# Fitting a helical minibinder to a Bacillus appendage protein

A site built from β-strands and loops poses a problem of mixed chemistry: a binder has to cover exposed hydrophobic side chains while accommodating the hydroxyl and carboxylate groups between them. Here that site belonged to an endospore appendages core domain-containing protein from Bacillus, and the binder was a helical protein of 67 residues. All structures and effects on binding described here were computed by a predictive model, not measured in a laboratory.

Target sequence: MTISNLTCCSYKKIVQDRICTAWSITGGEIGVQTIYSNNFSKNITASGFIKYQIGTNEITVDFFQGTTVIDSITLQPQSSGTFTVKGFTHIQIVTATGLHQGEFCMTLSYPLQ

Starting binder: DEAFKMFRKLMGYIFFLQNGVDSKEAREKGDYYEAKAKEYARKHDNEKLRELLKEVKRFVEKVEANN

The binder's first helix made most of the starting interface. Its Phe4, Phe7 and Met11 lay over a patch around target Ile30, Val32 and Val94, and its Arg8 formed a salt bridge with target Asp62. Binder Phe15 met target Thr34 and His90, while binder Tyr13 and Phe16 met target Thr67. Each variant was made from the best design so far and compared with it.

## 1. Phe7Met/Phe16Tyr

Phe7Met/Phe16Tyr left predicted binding about the same and was not kept. In the first helix, Met7 retained contact with target Ile30 but lost Val32, while Tyr16 reached target Phe40 as well as Thr67. Small gains and losses in packing may have cancelled.

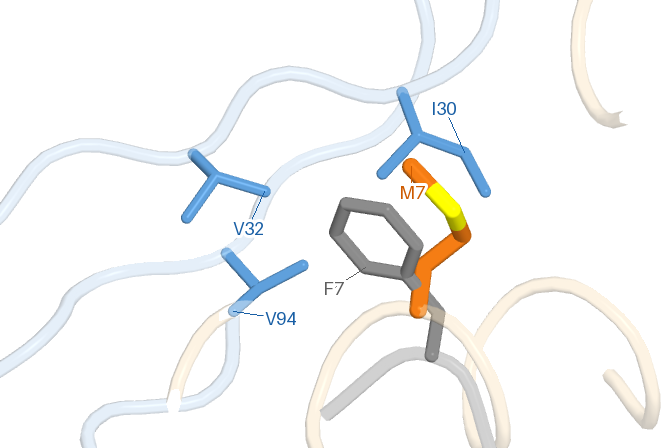
Phe7Met beside target Ile30, Val32 and Val94, with the old side chain gray, the new one orange and target residues blue. Throughout, dashed lines are the polar contacts of just the one model drawn; a bond that most other predictions lack is treated as absent in the text.

## 2. Gly12Ser

Gly12Ser scored far below the starting design. Binder Gly12, in the first helix, had grazed target Phe64, Gly66 and Thr67, and with serine the binder could not be placed confidently. Glycine has only a hydrogen for a side chain, so it may permit an approach that even serine obstructs.

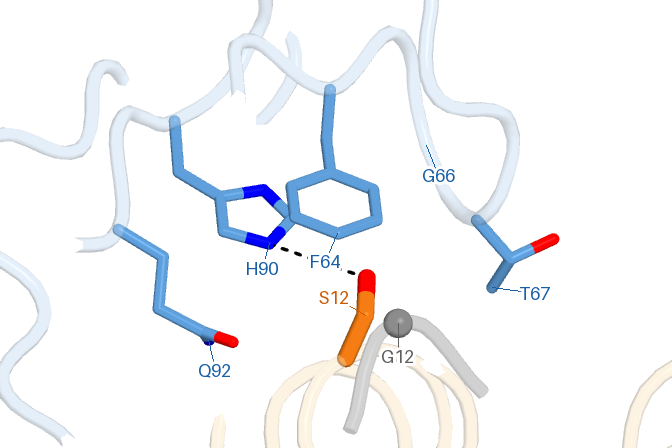
Gly12Ser with target Phe64, Gly66, Thr67, His90 and Gln92.

## 3. Arg42Gln

Arg42Gln came out ahead in the prediction and became the best design so far. From the second helix, glutamine rested against target Glu29 as arginine had, while binder Phe7 lost contact with target Val32. Arginine had formed no salt bridge with the glutamate, so its charge may have been dispensable, but the contacts do not explain the gain.

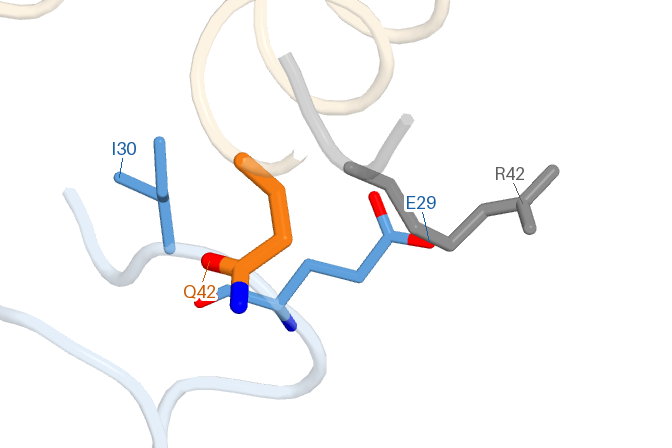
Arg42Gln beside target Glu29 and Ile30.

## 4. Arg8Phe/Gly12Leu/Tyr13Asn

Arg8Phe/Gly12Leu/Tyr13Asn gave a much poorer predicted binder, with no reliable placement. These first-helix swaps removed the charge paired with target Asp62, added bulk near target Phe64, and took an aromatic ring away from target Thr67. Crowding at binder position 12 would agree with variant 2, although any of the swaps could have contributed.

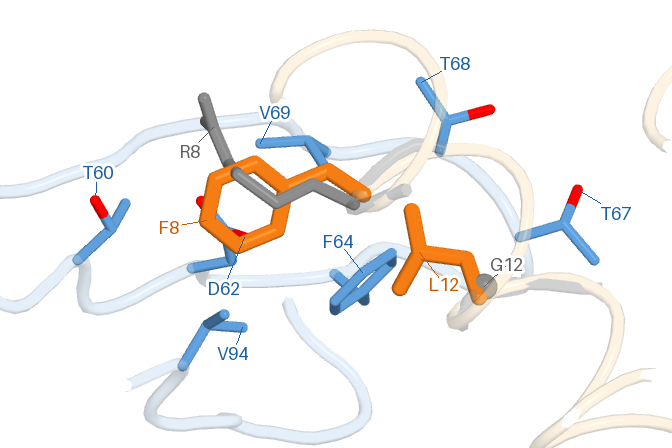
Arg8Phe/Gly12Leu laid onto the earlier design's pose, near target Thr60, Asp62, Phe64 and Thr67.

## 5. Phe15Glu/Glu34Asp/Lys38Gln

With Phe15Glu/Glu34Asp/Lys38Gln, predicted binding was greatly reduced, and the arrangement of the complex was uncertain. Binder Phe15 had covered target Thr34, Phe40 and His90, whereas Glu34 and Lys38 in the second helix had only skimmed the target. Exchanging a packed ring for a carboxylate, which is costly to remove from water, is a plausible cause, but was not tested alone.

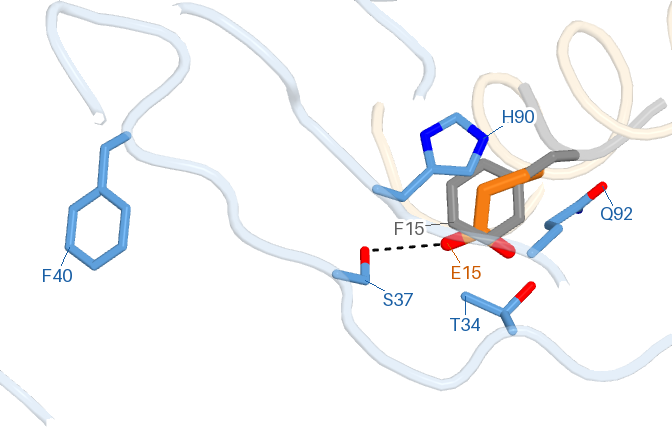
Phe15Glu among target Thr34, Ser37, Phe40, His90 and Gln92.

## 6. Phe15Thr/Glu34Ile

Phe15Thr/Glu34Ile came out behind in the prediction. Binder Thr15 kept contact with target His90 and hydrogen-bonded to Gln92, but no longer reached target Thr34 or Phe40. Binder Ile34, like the glutamate before it, merely brushed target Val32. The new hydrogen bond probably did not repay the loss of the ring's broad surface.

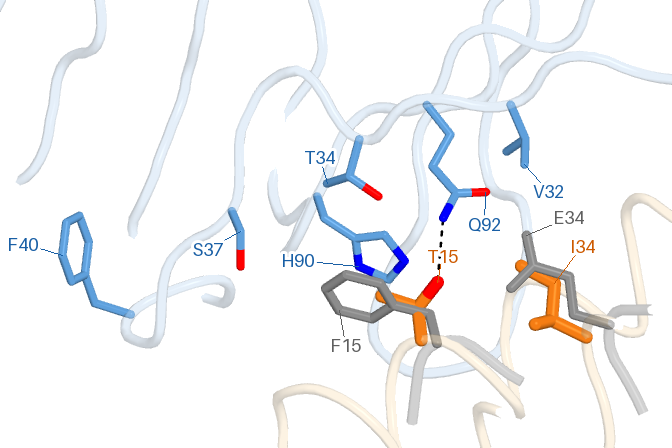
Phe15Thr/Glu34Ile with target Val32, Thr34, Phe40, His90 and Gln92.

## 7. Phe4Met/Tyr13Phe/Glu64Arg

Phe4Met/Tyr13Phe/Glu64Arg was predicted to strengthen binding, and all three swaps were carried forward alongside Gln42. Binder Phe4 had by then no stable contact, whereas the flexible Met4 settled against target Ile30. Binder Phe13 stayed on target Thr67, which Arg64 in the third helix now touched lightly, and binder Phe7 regained target Val32. Better hydrophobic coverage may have helped, but no single swap can be credited.

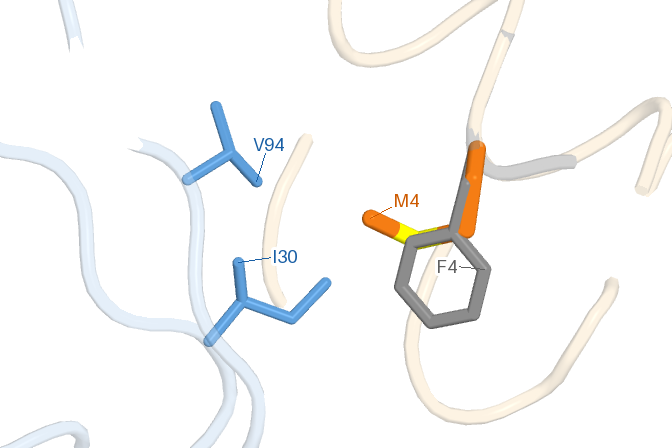
Phe4Met beside target Ile30 and Val94.

## 8. Phe7Leu/Arg8His/Met11Gln

Phe7Leu/Arg8His/Met11Gln scored far below the best design so far and yielded no dependable complex. Leucine offered less surface to target Ile30, Val32 and Val94, histidine largely removed the charge facing target Asp62, and glutamine put a polar amide where methionine had met target Val32. Packing and charge pairing may have suffered together.

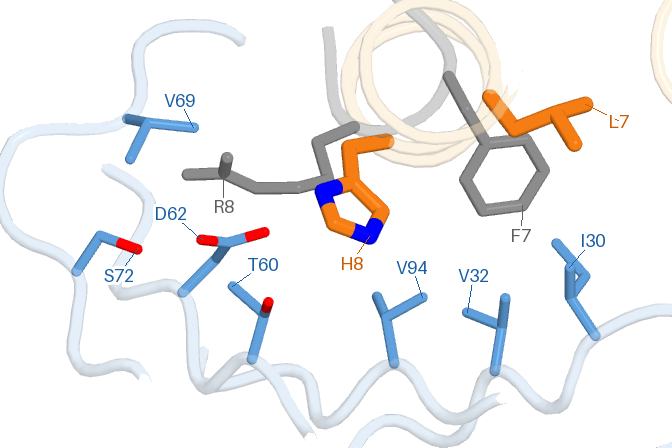
Phe7Leu/Arg8His with target Ile30, Val32, Thr60, Asp62 and Val94.

## 9. Gly12Glu/Lys38His

Gly12Glu/Lys38His was predicted to weaken binding severely, and the binder's position was unresolved. Glutamate brought bulk and charge to the close approach at target Phe64, Gly66 and Thr67, while histidine replaced a lysine lying against target Glu29. Crowding at binder position 12 is again a reasonable suspicion, though histidine's share is unknown.

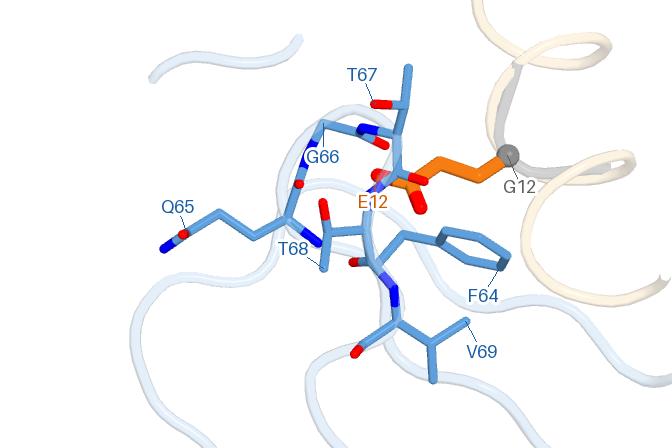
Gly12Glu laid onto the earlier design's pose, beside target residues Phe64 through Val69.

## 10. Gly12Ser

Gly12Ser, now made in the design from variant 7, again fell far behind in the prediction. This time its contacts could be read: serine pressed against target Phe64 and Thr67 and hydrogen-bonded to the Thr67 backbone. These apparently useful contacts do not explain the loss, but making room for the side chain may have compromised the fit of the helix.

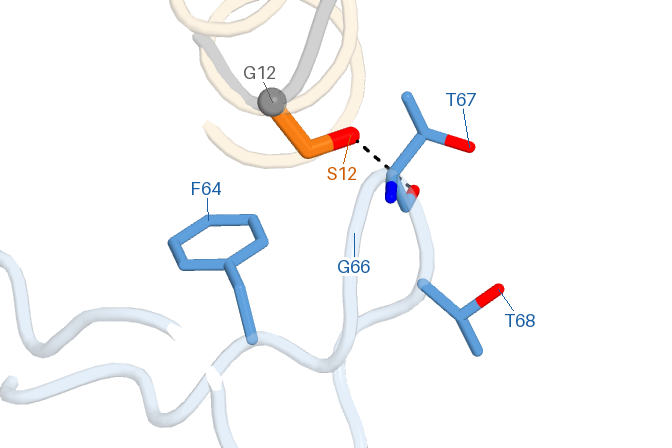
Gly12Ser beside target Phe64, Gly66, Thr67 and Thr68.

## 11. Arg8His/Phe15Tyr

After Arg8His/Phe15Tyr, predicted binding was essentially unchanged, and neither swap was retained. Binder His8 replaced the salt bridge to target Asp62 with a hydrogen bond and added contact with target Val94. Binder Tyr15 covered target Thr34 and His90 as phenylalanine had. Each seems to have preserved its predecessor's role, which suggests that histidine alone did not account for variant 8.

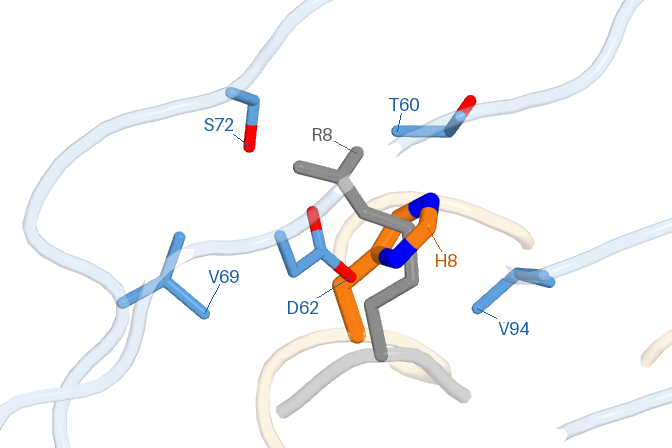
Arg8His among target Thr60, Asp62, Ser72 and Val94.

## 12. Phe7Glu/Arg8Lys/Phe15Tyr

Phe7Glu/Arg8Lys/Phe15Tyr produced a far poorer predicted binder that could not be positioned reliably. Binder Tyr15 had just been tolerated, and Lys8 kept a positive charge for target Asp62, though with a different geometry. Suspicion therefore falls mainly on binder Glu7, a carboxylate where a ring had covered target Ile30, Val32 and Val94.

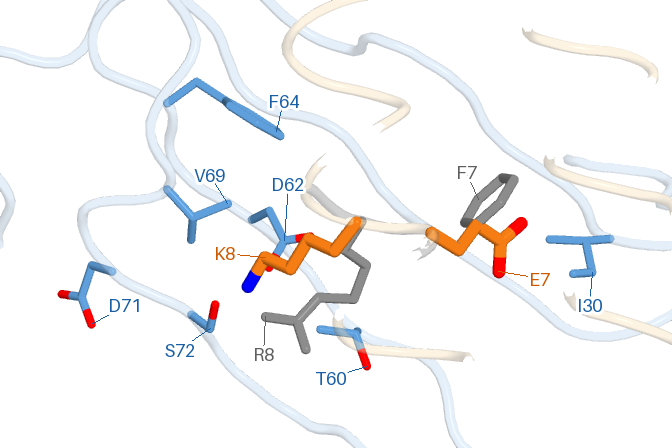
Phe7Glu/Arg8Lys laid onto the earlier design's pose, near target Ile30, Thr60, Asp62 and Ser72.

## 13. Arg8Tyr

Arg8Tyr alone sharply reduced predicted binding, leaving no trustworthy arrangement. Arginine had lain against target Thr60 and paired with Asp62. Tyrosine can donate a hydrogen bond, but its long, rigid ring may be unable to present one to the aspartate as the smaller histidine did.

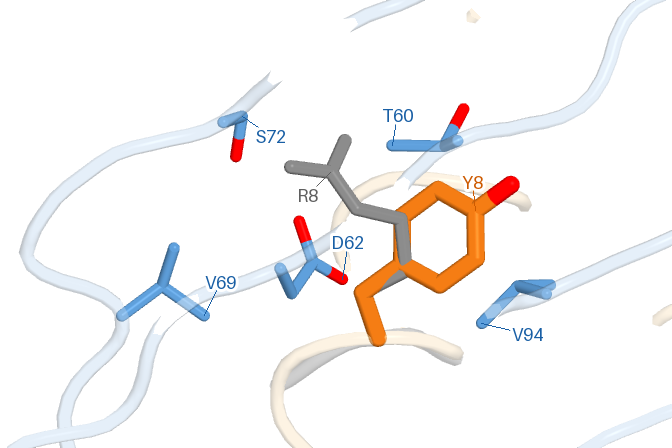
Arg8Tyr laid onto the earlier design's pose, with target Thr60, Asp62, Ser72 and Val94.

## 14. Phe7Lys/Lys9Glu/Arg64Leu

Phe7Lys/Lys9Glu/Arg64Leu scored far below the best design so far, and its placement was uncertain. Binder Lys9 had made no lasting contact, and binder Arg64 had only grazed target Thr67. The likeliest cause is therefore the charge at binder position 7, facing target Ile30, Val32 and Val94, although the other swaps cannot be excluded.

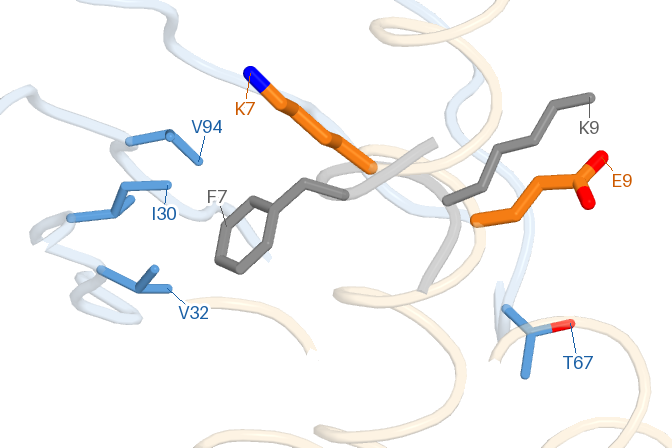
Phe7Lys/Lys9Glu laid onto the earlier design's pose, with target Ile30, Val32, Thr67 and Val94.

## 15. Lys38Glu

Lys38Glu was predicted to weaken binding. The second-helix lysine had rested against target Glu29, but glutamate found no consistent partner, as might be expected if the two carboxylates repelled each other. Elsewhere, binder Arg8 shifted its packing from target Asp62 to Val94, and binder Phe16 reached target Phe40.

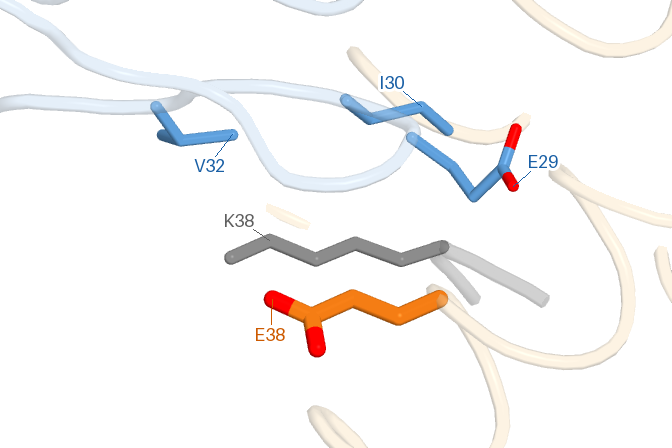
Lys38Glu near target Glu29, Ile30 and Val32.

## 16. Phe7Tyr/Phe16Val

Phe7Tyr/Phe16Val came out far behind in the prediction. Binder Tyr7 kept target Ile30 and Val32 but lost Val94, while binder Val16 sat against target Gly66 and Thr67. The added hydroxyl may suit the hydrophobic patch poorly, and valine is both smaller than phenylalanine and less favorable in a helix. Either could have mattered.

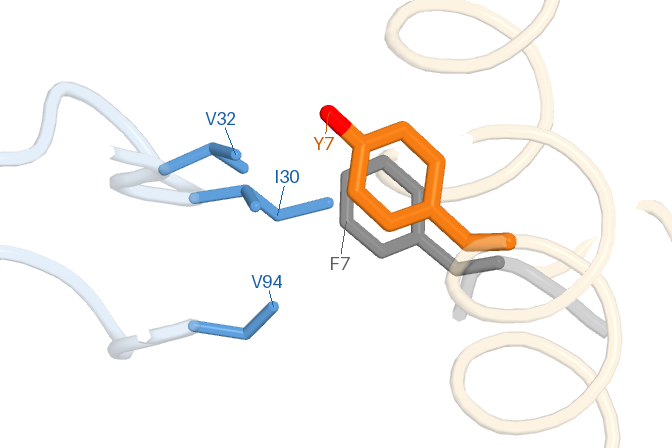
Phe7Tyr beside target Ile30, Val32 and Val94.

## 17. Lys38Arg/Gln42Ala

With Lys38Arg/Gln42Ala, predicted binding improved, and both swaps were kept. Where lysine had leaned on target Glu29, binder Arg38 hydrogen-bonded to the backbone of target Ile30. The small Ala42 still met target Glu29, and binder Arg8 and Phe16 gained contact with target Val94 and Phe40, respectively. The backbone bond may anchor the second helix while alanine stabilizes it, but their effects were not separated.

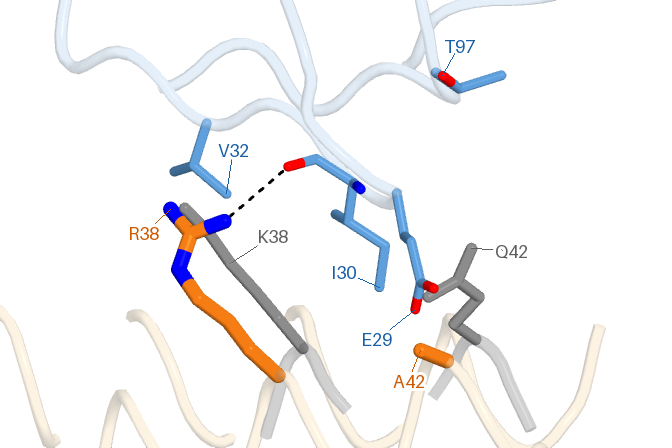
Lys38Arg/Gln42Ala with target Glu29, Ile30, Val32 and Thr97.

## 18. Gly20Ile/Arg38Tyr

Gly20Ile/Arg38Tyr scored below the best design so far. Ile20, in a binder loop, turned a glancing contact with target Phe40 into packing. Binder Tyr38 lay against target Ile30 but lacked arginine's hydrogen bond to its backbone. That bond may have been worth more than the added packing, or the loop may have needed glycine's flexibility.

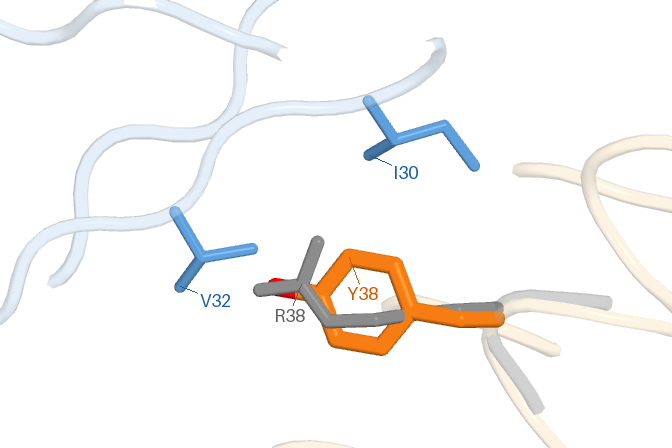
Arg38Tyr beside target Ile30 and Val32.

## The final design and what the target wants

The best design overall was variant 17, which carried Phe4Met/Tyr13Phe/Lys38Arg/Arg42Ala/Glu64Arg relative to the start. It was a far better predicted binder than the starting design, with a confidently modelled interface.

Final binder: DEAMKMFRKLMGFIFFLQNGVDSKEAREKGDYYEAKAREYAAKHDNEKLRELLKEVKRFVEKVRANN

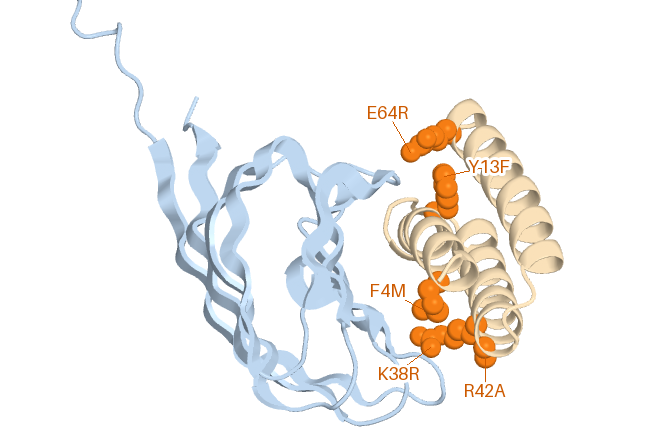
The whole final complex, with the target pale blue, the binder pale orange and side chains that differ from the start as orange spheres.

The predictions favor an interface carried by the binder's first helix. Position 7 suits a large nonpolar side chain over target Ile30, Val32 and Val94: phenylalanine served, and methionine was tolerated in one pairing. Position 8 suits a partner for target Asp62, either arginine or possibly histidine. Position 12 favors glycine where the helix passes target Phe64 and Thr67, and position 15 appears to favor an aromatic ring against target Thr34 and His90.

Around this core, the favored binder placed Met4 on target Ile30, Phe13 and Phe16 on target Thr67, and the neutral Ala42 beside target Glu29. Its Arg38 and Arg64 hydrogen-bonded to the target's Ile30 backbone and Thr67, respectively. These preferences are less certain, because the swaps arrived in groups.

The clearest things to avoid in the binder, from predictions for single swaps, are even a small side chain at position 12, tyrosine at 8 and a negative charge at 38. Combined swaps also argue against charged or polar residues at 7 and against losing the ring at 15.